# Reading a nanobody interface on a DUF5675 domain

A glutamate projects from a helix of the target, a DUF5675 domain-containing protein from Planctomycetota, and meets two serines of the starting nanobody. Every structure and outcome here is a computer prediction, not a laboratory measurement.

Target: MAAVTKNYRVDGRDDYTLTYQKKWNGTYEIHCSRHPHNPQSRSMNDCHLGSDGKVCVASGKEPRSLDKAKAIGMAFAEGYSHYVRTGIFPNGAKRVNV

Starting nanobody: EVQLQASGGGLVQPGGSLRLSCAASGIIFNTYLMSWYRQAPGKQREVVATISSSGSKLYQDSVEGRFTISRDMAKNTVYLQMNSLKPEDTAVYFCNAFRLSDDDEEYWGQGTQVTVSS

Predicted starting complex, target first:
């Protein structure tokens, strides 16, 4: 099954190119080949993007449909755009401390 | 406690319209990606429409041009306007809130039944 590539612009200023690739096990990988410059920590835990351009999802949360993968890619792009400017992914780890 | 209260379903004839509402509480509404999913009997739950925290929208191909997702930030409510309804749109519709950076940050509402029948 061919990979699907979608361009996406956050806040009218940040451009993303996301490629959704179905794997043998029926899950989708999300690869980001275009994104804004990141002046913050590039740690995968902080920015949700691996050094190879793969969007990081929790084990067991991998999408099993293209439409779900696209929703996750959108959420990544929105969070990443906020992160590169503030140093914080939007759901702000507040839940852990309460 | 996080609550997503979906409503607005019903029985409608083909070509008709319905507007679904999902009122959210217990989350910082503007930091979540909000989606409508649907599930017909015996089928997998599928995402139908999504609105991001910045207001960007994504639609399943089969509903694009017929369904419109929107939100009211003052009421912490997301809407799905469903026009030109077809029998294949018959399903239980679910509201979903998602945020990527927490492994526990997906919340589901109770479903609301939409039935399109002639």
């Amino acid at each position: 099954m061919a990979a699907v590539t979608k361009n996406y612009r956050v806040d009218g200023r940040d451009d993303y190119t996301l490629t959704y690739q179905k794997k043998w096990n029926g899950t989708y990988e999300i690869h980001c080949s275009r994104h804004p410059h990141n002046p913050q920590s590039r740690s995968m835990n902080d920015c949700h993007l691996g050094s190879d351009g793969k969007v990081c999802v929790a084990s067991g949360k991998e999408p099993r449909s293209l439409d779900k993968a696209k929703a996750i890619g959108m959420a990544f792009a929105e969070g990443y755009s906020h992160y590169v400017r503030t140093g914080i992914f939007p759901n702000g780890a507040k839940r852990v401390n309460v | 406690e996080v609550q997503l209260q979906a409503s607005g379903g019903g029985l409608v004839q083909p070509g008709g319209s319905l507007r679904l509402s999902c009122a959210a509480s217990g989350i910082i509404f503007n930091t979540y990606l909000m989606s409508w999913y649907r599930q017909a009997p015996g089928k997998q739950r599928e995402v139908v429409a999504t609105i991001s925290s910045s207001g960007s929208k994504l639609y399943q191909d089969s509903v694009e041009g017929r369904f419109t997702i929107s939100r009211d930030m003052a009421k912490n409510t997301v809407y799905l306007q469903m026009n030109s309804l077809k029998p294949e749109d018959t399903a239980v519709y679910f509201c979903n809130a998602f945020r990527l950076s927490d492994d526990d940050e997906e919340y589901w509402g109770q479903g609301t039944q939409v039935t399109v029948s002639s």

Numbering runs sequentially along each chain rather than following an antibody scheme. All mutations are in the nanobody, and target residues are marked as such. Each mutant is built on and compared with the working design, the best so far.

## The face of the helix

Problem: Say whether T50V, in CDR2, raises predicted binding.

Solution: It doesn't; predicted binding is about flat. T50 only grazes target A71 and M74, while valine, with a methyl replacing the hydroxyl, rests against both. The closer contact brings no clear benefit, and T50 stays.

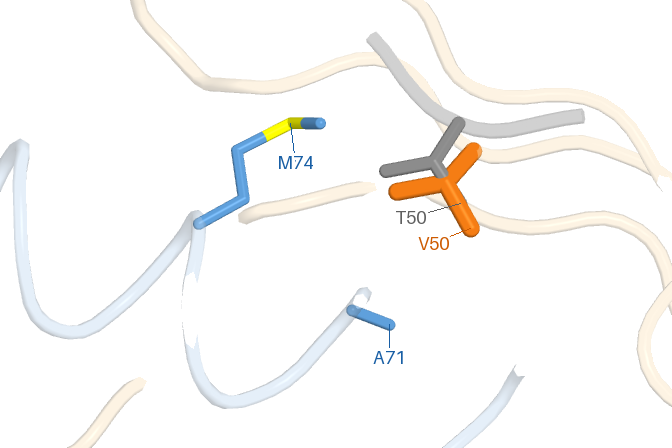
T50V beside target A71 and M74, with the old side chain gray, the new one orange and target residues blue. In every panel, a dashed line is a polar contact in that particular model; the discussion ignores those that don't recur across predictions.

Problem: What is S52W+F98W likely to do to binding?

Solution: Likely diminish it greatly. In CDR2, S52 touches target M74 and hydrogen-bonds to target E78; in CDR3, F98 lies against target I72 and A75. The mutant cannot be placed reliably on the target. Crowding is plausible, but neither tryptophan can be blamed alone, and both are dropped.

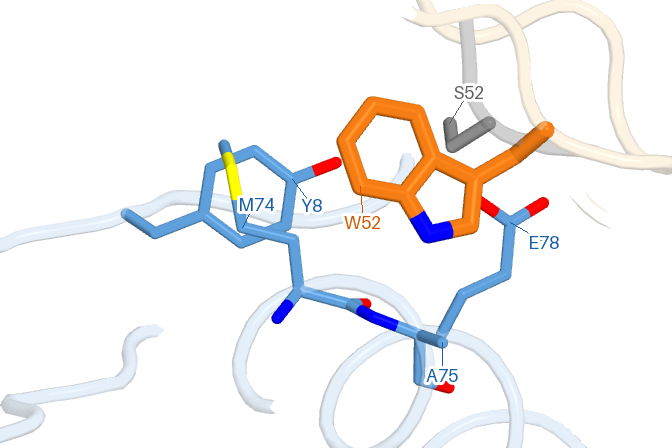
S52W with target Y8, M74, A75 and E78.

## CDR3 along the helix

Problem: Is D104L tolerated without loss of predicted affinity?

Solution: Yes, and predicted affinity even improves greatly. D104 hardly reaches target K61. Leucine lies against target K61 and I72 and makes a backbone hydrogen bond to that lysine, while nanobody F98 gains contact with target A71. Covering the isoleucine and the lysine's hydrocarbon stem probably suits this spot better than offering a charge. D104L joins the working design.

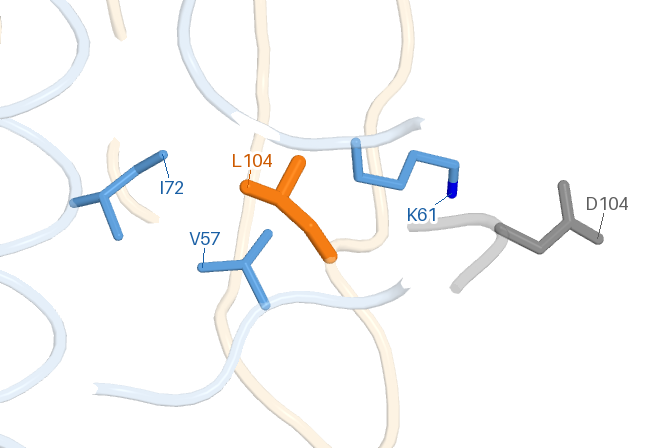
D104L with target V57, K61 and I72, the old nanobody laid onto the new pose.

Problem: What is your verdict on F98L+L100Y: a predicted help, a hindrance, or neither?

Solution: A predicted help. F98 now contacts target A71 and I72, and leucine reaches target A75 as well. Y100 keeps the old leucine's contacts with target H48, F76 and F89, adds target A75, and hydrogen-bonds to the backbone of target C56. A ring with a polar tip plausibly suits this aromatic pocket. The pose shifts, bringing nanobody L33 against target A71 and M74. Both mutations are kept, and they share the credit.

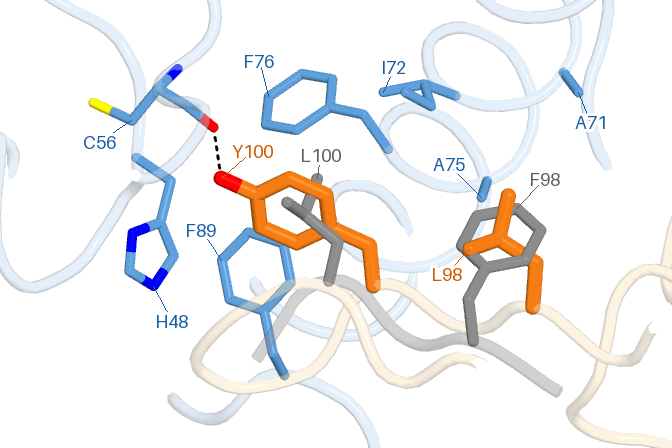
F98L+L100Y with target H48, C56, A71, I72, A75, F76 and F89.

## CDR1 and the flank of CDR2

Problem: Label Y32W+L58M as a predicted gain, loss, or neutral change in binding.

Solution: A predicted loss. In CDR1, Y32 brushes target A93, whereas tryptophan finds no lasting partner. In CDR2, L58 covers target K70 and M74, but methionine retains only the latter. The pose moves, and nanobody L98 leaves target I72 and A75. Either mutation could be responsible, and neither is kept.

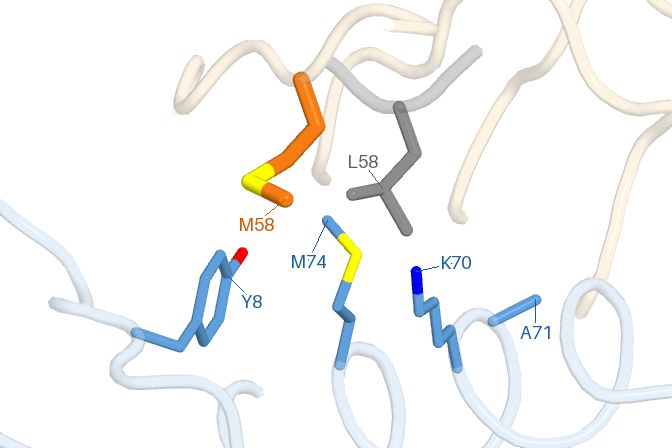
L58M with target Y8, K70, A71 and M74.

Problem: Indicate whether I28S raises, lowers, or preserves predicted binding.

Solution: It lowers predicted binding sharply. I28 in CDR1 rests on target G92, while serine holds no consistent contact. Framework V47 of the nanobody also parts from target K68. A larger nonpolar side chain seems needed to reach this target loop, so I28 stays.

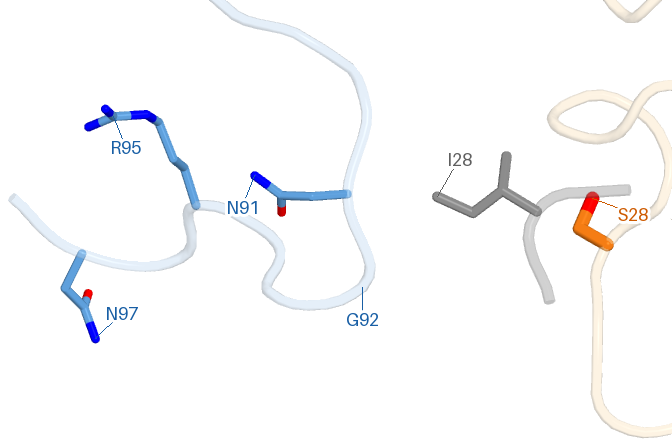
I28S with target N91, G92, R95 and N97.

## The CDR3 tip and CDR2

Problem: Say whether S101G raises predicted binding.

Solution: It doesn't; the prediction is about level. Serine and glycine both skim target H48, F89 and P90, suggesting that the hydroxyl contributes little in this design. S101 stays.

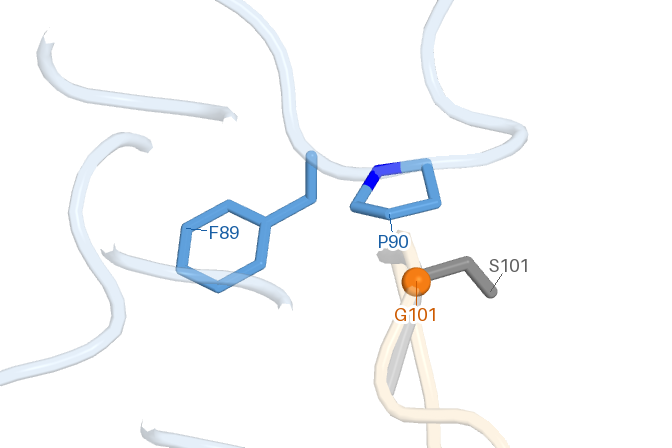
S101G with target F89 and P90.

Problem: What is S101D likely to do to binding?

Solution: Likely diminish it. Aspartate trades serine's light contacts for a firmer one with target N91, but forms no salt bridge. Drawing an unpaired charge away from water may cost more than that contact returns. The mutation is dropped.

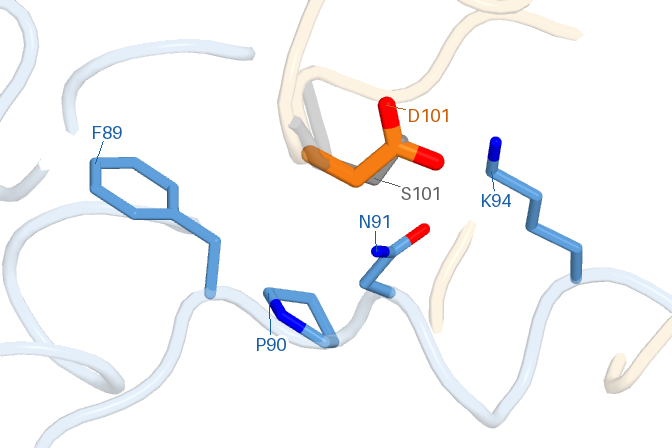
S101D with target F89, P90, N91 and K94.

Problem: Is L58Y tolerated without loss of predicted affinity?

Solution: No, predicted affinity falls. Tyrosine keeps target M74 and reaches target Y8, but gives up target K70. Nanobody L33 and V47 lose target A71 and K68, respectively, although nanobody R99 gains a hydrogen bond to the backbone of target N91. Both mutants altered at position 58 lose the lysine contact, which may be why leucine fares better. L58 stays.

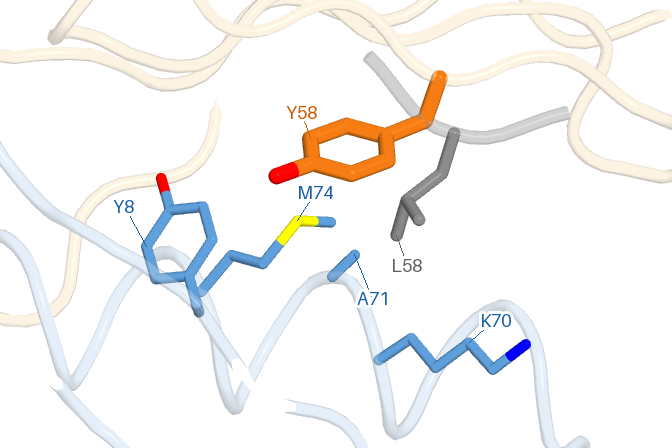
L58Y with target Y8, K70, A71 and M74.

Problem: Is S52T a predicted help, a hindrance, or neither?

Solution: A predicted hindrance. Threonine preserves serine's hydrogen bond to target E78 and adds packing against target Y8, M74 and E78, while nanobody V47 loses target K68. The extra methyl may disturb how the nanobody sits. S52 stays.

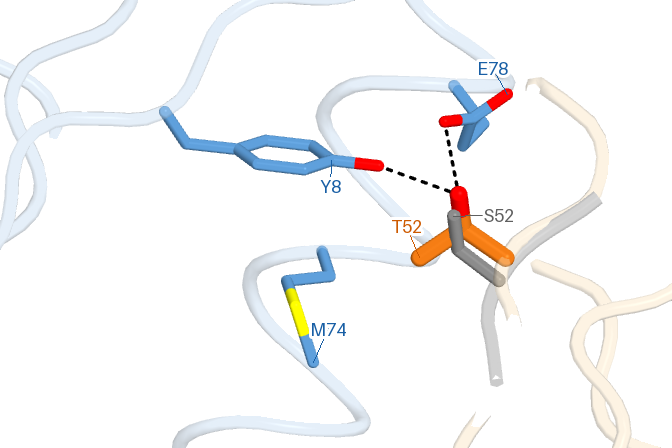
S52T with target Y8, M74 and E78.

## Between the helix and the target's C-terminal loop

Problem: Label L98E as a predicted gain, loss, or neutral change.

Solution: A large predicted loss. L98 nestles among target A71, I72 and A75, and with glutamate no dependable pose emerges. This nonpolar patch probably cannot compensate a buried carboxylate. L98 stays.

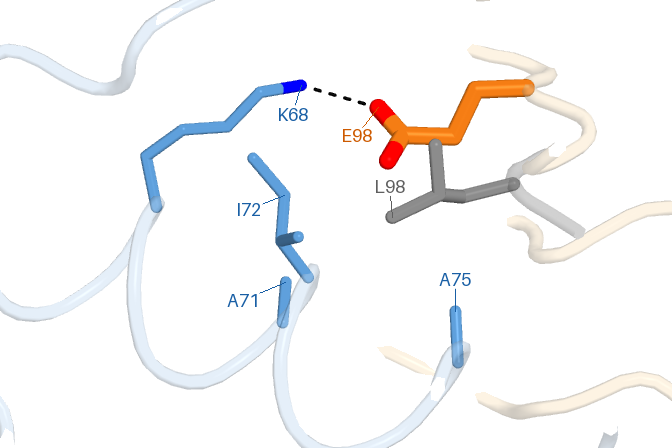
L98E with target K68, A71, I72 and A75.

Problem: Indicate whether R99Y raises, lowers, or preserves predicted binding.

Solution: It lowers predicted binding markedly. Like arginine, tyrosine lies against target P90 and N91, and it adds hydrogen bonds to their backbone. However, the pose shifts: nanobody Y37 and V47 lose target K68, and nanobody L98 loses target A75. The local gains appear to come at the expense of the wider fit, so R99 stays.

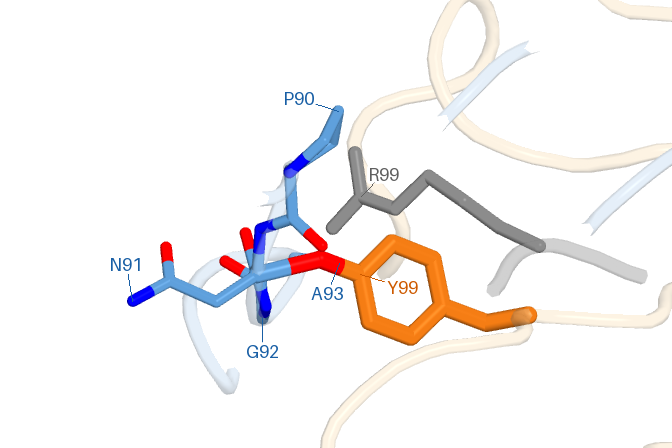
R99Y with target P90, N91, G92 and A93.

Problem: Say whether I27L+Y32R raises predicted binding.

Solution: It doesn't; predicted binding drops steeply. Both original CDR1 residues graze target A93, while L27 grazes target V96 and R32 target P90. Nanobody L98 loses target A75. These small changes do not explain so large a drop or single out either mutation. Neither is kept.

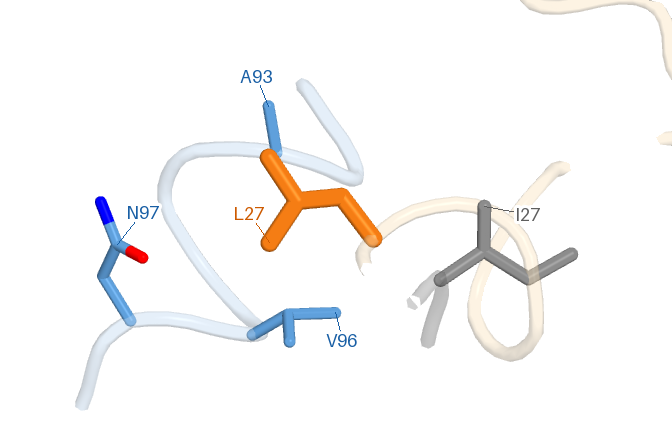
I27L with target A93, V96 and N97.

## CDR2 and target E78

Problem: What is S53R likely to do to binding?

Solution: Likely enhance it. S53 hydrogen-bonds to target E78 through its backbone and side chain. Arginine lies along that glutamate and forms salt bridges with both it and target D11. Its length and positive charge apparently suit this pair of acids. S53R joins the working design.

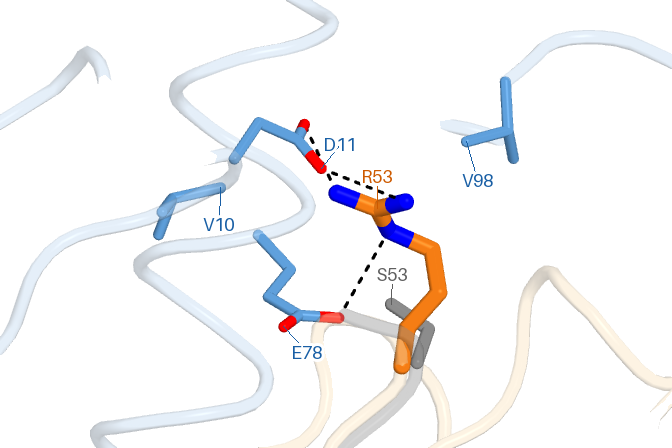
S53R with target V10, D11, E78 and V98.

Problem: With R53 in place, is S52T tolerated without loss of predicted affinity?

Solution: No, predicted affinity again falls. Threonine retains the hydrogen bond to target E78 and adds contact with target M74. The contacts offer no clear cause, but serine is preferred in both backgrounds and stays.

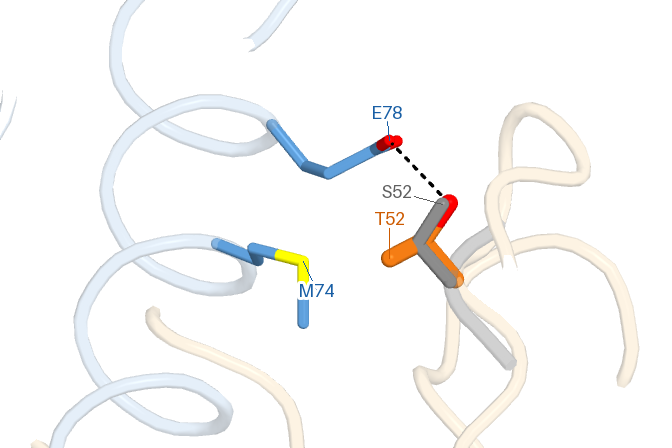
S52T with target M74 and E78.

Problem: What is your verdict on S52D: a predicted help, a hindrance, or neither?

Solution: A severe predicted hindrance. Aspartate touches target M74, but replaces serine's hydrogen bond with a negative charge close to target E78. Nanobody S54 loses its backbone bond to that glutamate, and nanobody L33 and V47 lose target A71 and K68. Repulsion is the likely cause, and S52 stays.

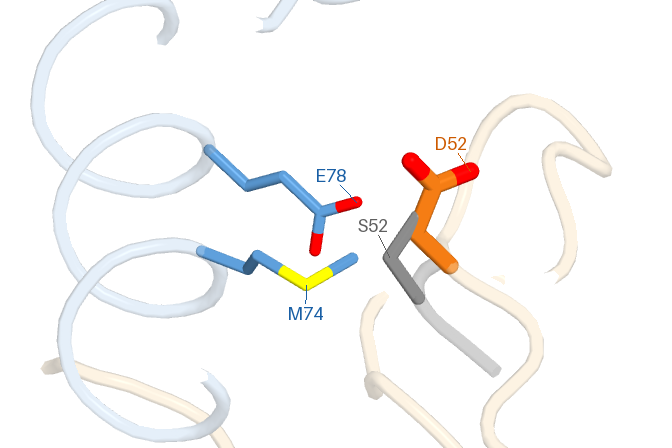
S52D with target M74 and E78.

## CDR3 and the edges of the site

Problem: Label E106D as a predicted gain, loss, or neutral change.

Solution: A large predicted loss. Both acids form a salt bridge with target K68, but aspartate is one carbon shorter. The pose shifts, and nanobody V47, R53 and R99 lose packing against target K68, E78 and P90, respectively. Keeping the bridge with less reach may pull the nanobody out of position. E106 stays.

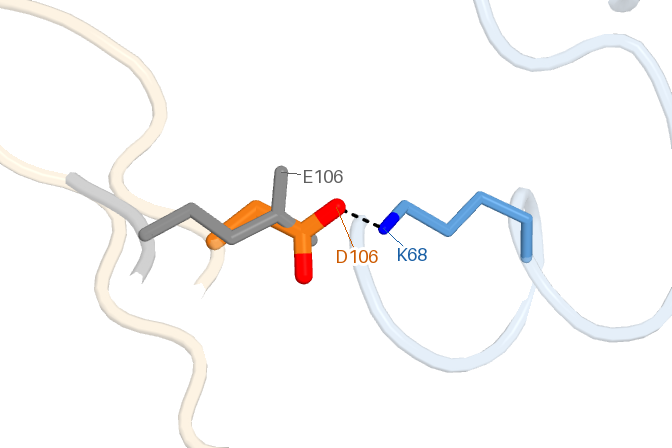
E106D with target K68.

Problem: Indicate whether S101G raises, lowers, or preserves predicted binding now that R53 is present.

Solution: This time it lowers predicted binding. Either residue only skims target H48, F89, P90 and N91. Elsewhere, nanobody Y100 gains contacts, but nanobody R53 loses its bridge to target D11, and nanobody Y37 and V47 lose target K68. Glycine was neutral earlier, so any cost of its flexibility seems to depend on the background. S101 stays.

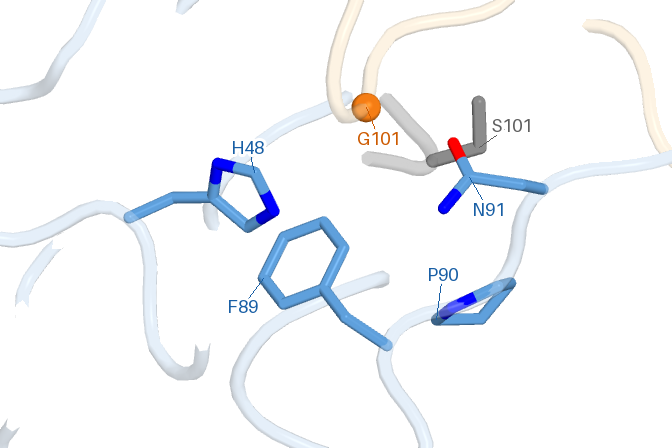
S101G with target H48, F89, P90 and N91.

Problem: Say whether S56V+S101G raises predicted binding.

Solution: It doesn't; it lowers predicted binding. In CDR2, S56 brushes target R9 and M74, whereas valine brushes target E78. Position 101 keeps its faint contacts. The pose shifts, and the same links to target D11 and K68 disappear as with S101G alone. Valine evidently offers no rescue, and neither mutation is kept.

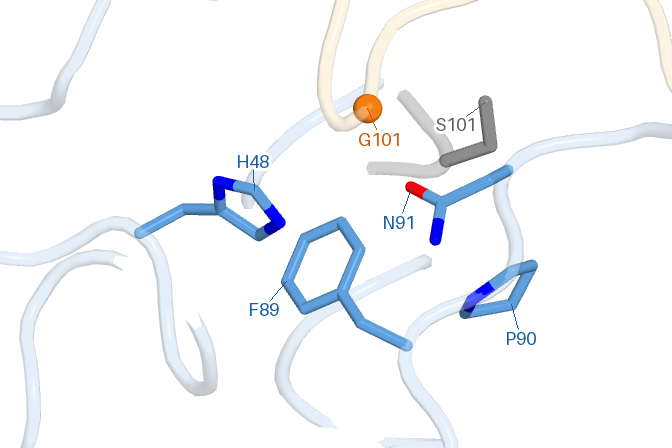
S101G, from S56V+S101G, with target H48, F89, P90 and N91.

## What this target wants

The best design carries S53R+F98L+L100Y+D104L. It has a confidently modelled interface and is predicted to bind far better than the starting nanobody.

Final nanobody: EVQLQASGGGLVQPGGSLRLSCAASGIIFNTYLMSWYRQAPGKQREVVATISRSGSKLYQDSVEGRFTISRDMAKNTVYLQMNSLKPEDTAVYFCNALRYSDDLEEYWGQGTQVTVSS

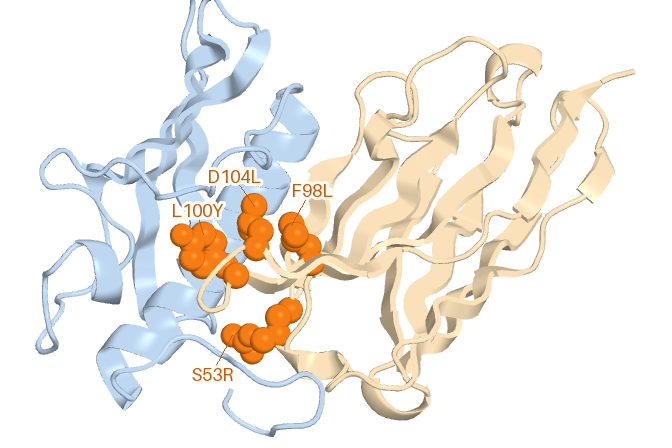
The whole final complex, with the target pale blue, the nanobody pale orange and side chains that differ from the start as orange spheres.

The predictions favor a nonpolar core: nanobody L33, L58, L98 and L104 cover the target helix from K70 to A75. Beside it, nanobody Y100 fills the pocket of target H48, F76 and F89 and bonds to the backbone of target C56. Nanobody I28 and R99 lie against the target's C-terminal loop.

At the polar edges, they favor small hydrogen-bonding serines at nanobody 52 and 54 for target E78, and arginine at 53 to span target D11 and E78. Target K68 is held by nanobody Y37, V47 and a full-length glutamate at 106.

They disfavor acids at nanobody 52, 98 and 101, threonine at 52, tyrosine at 58 or 99, and shorter side chains at 28 or 106. Glycine at 101 is neutral at best. An added local contact is not enough to earn a better prediction, especially when the nanobody's hold on target K68 or the helix slips.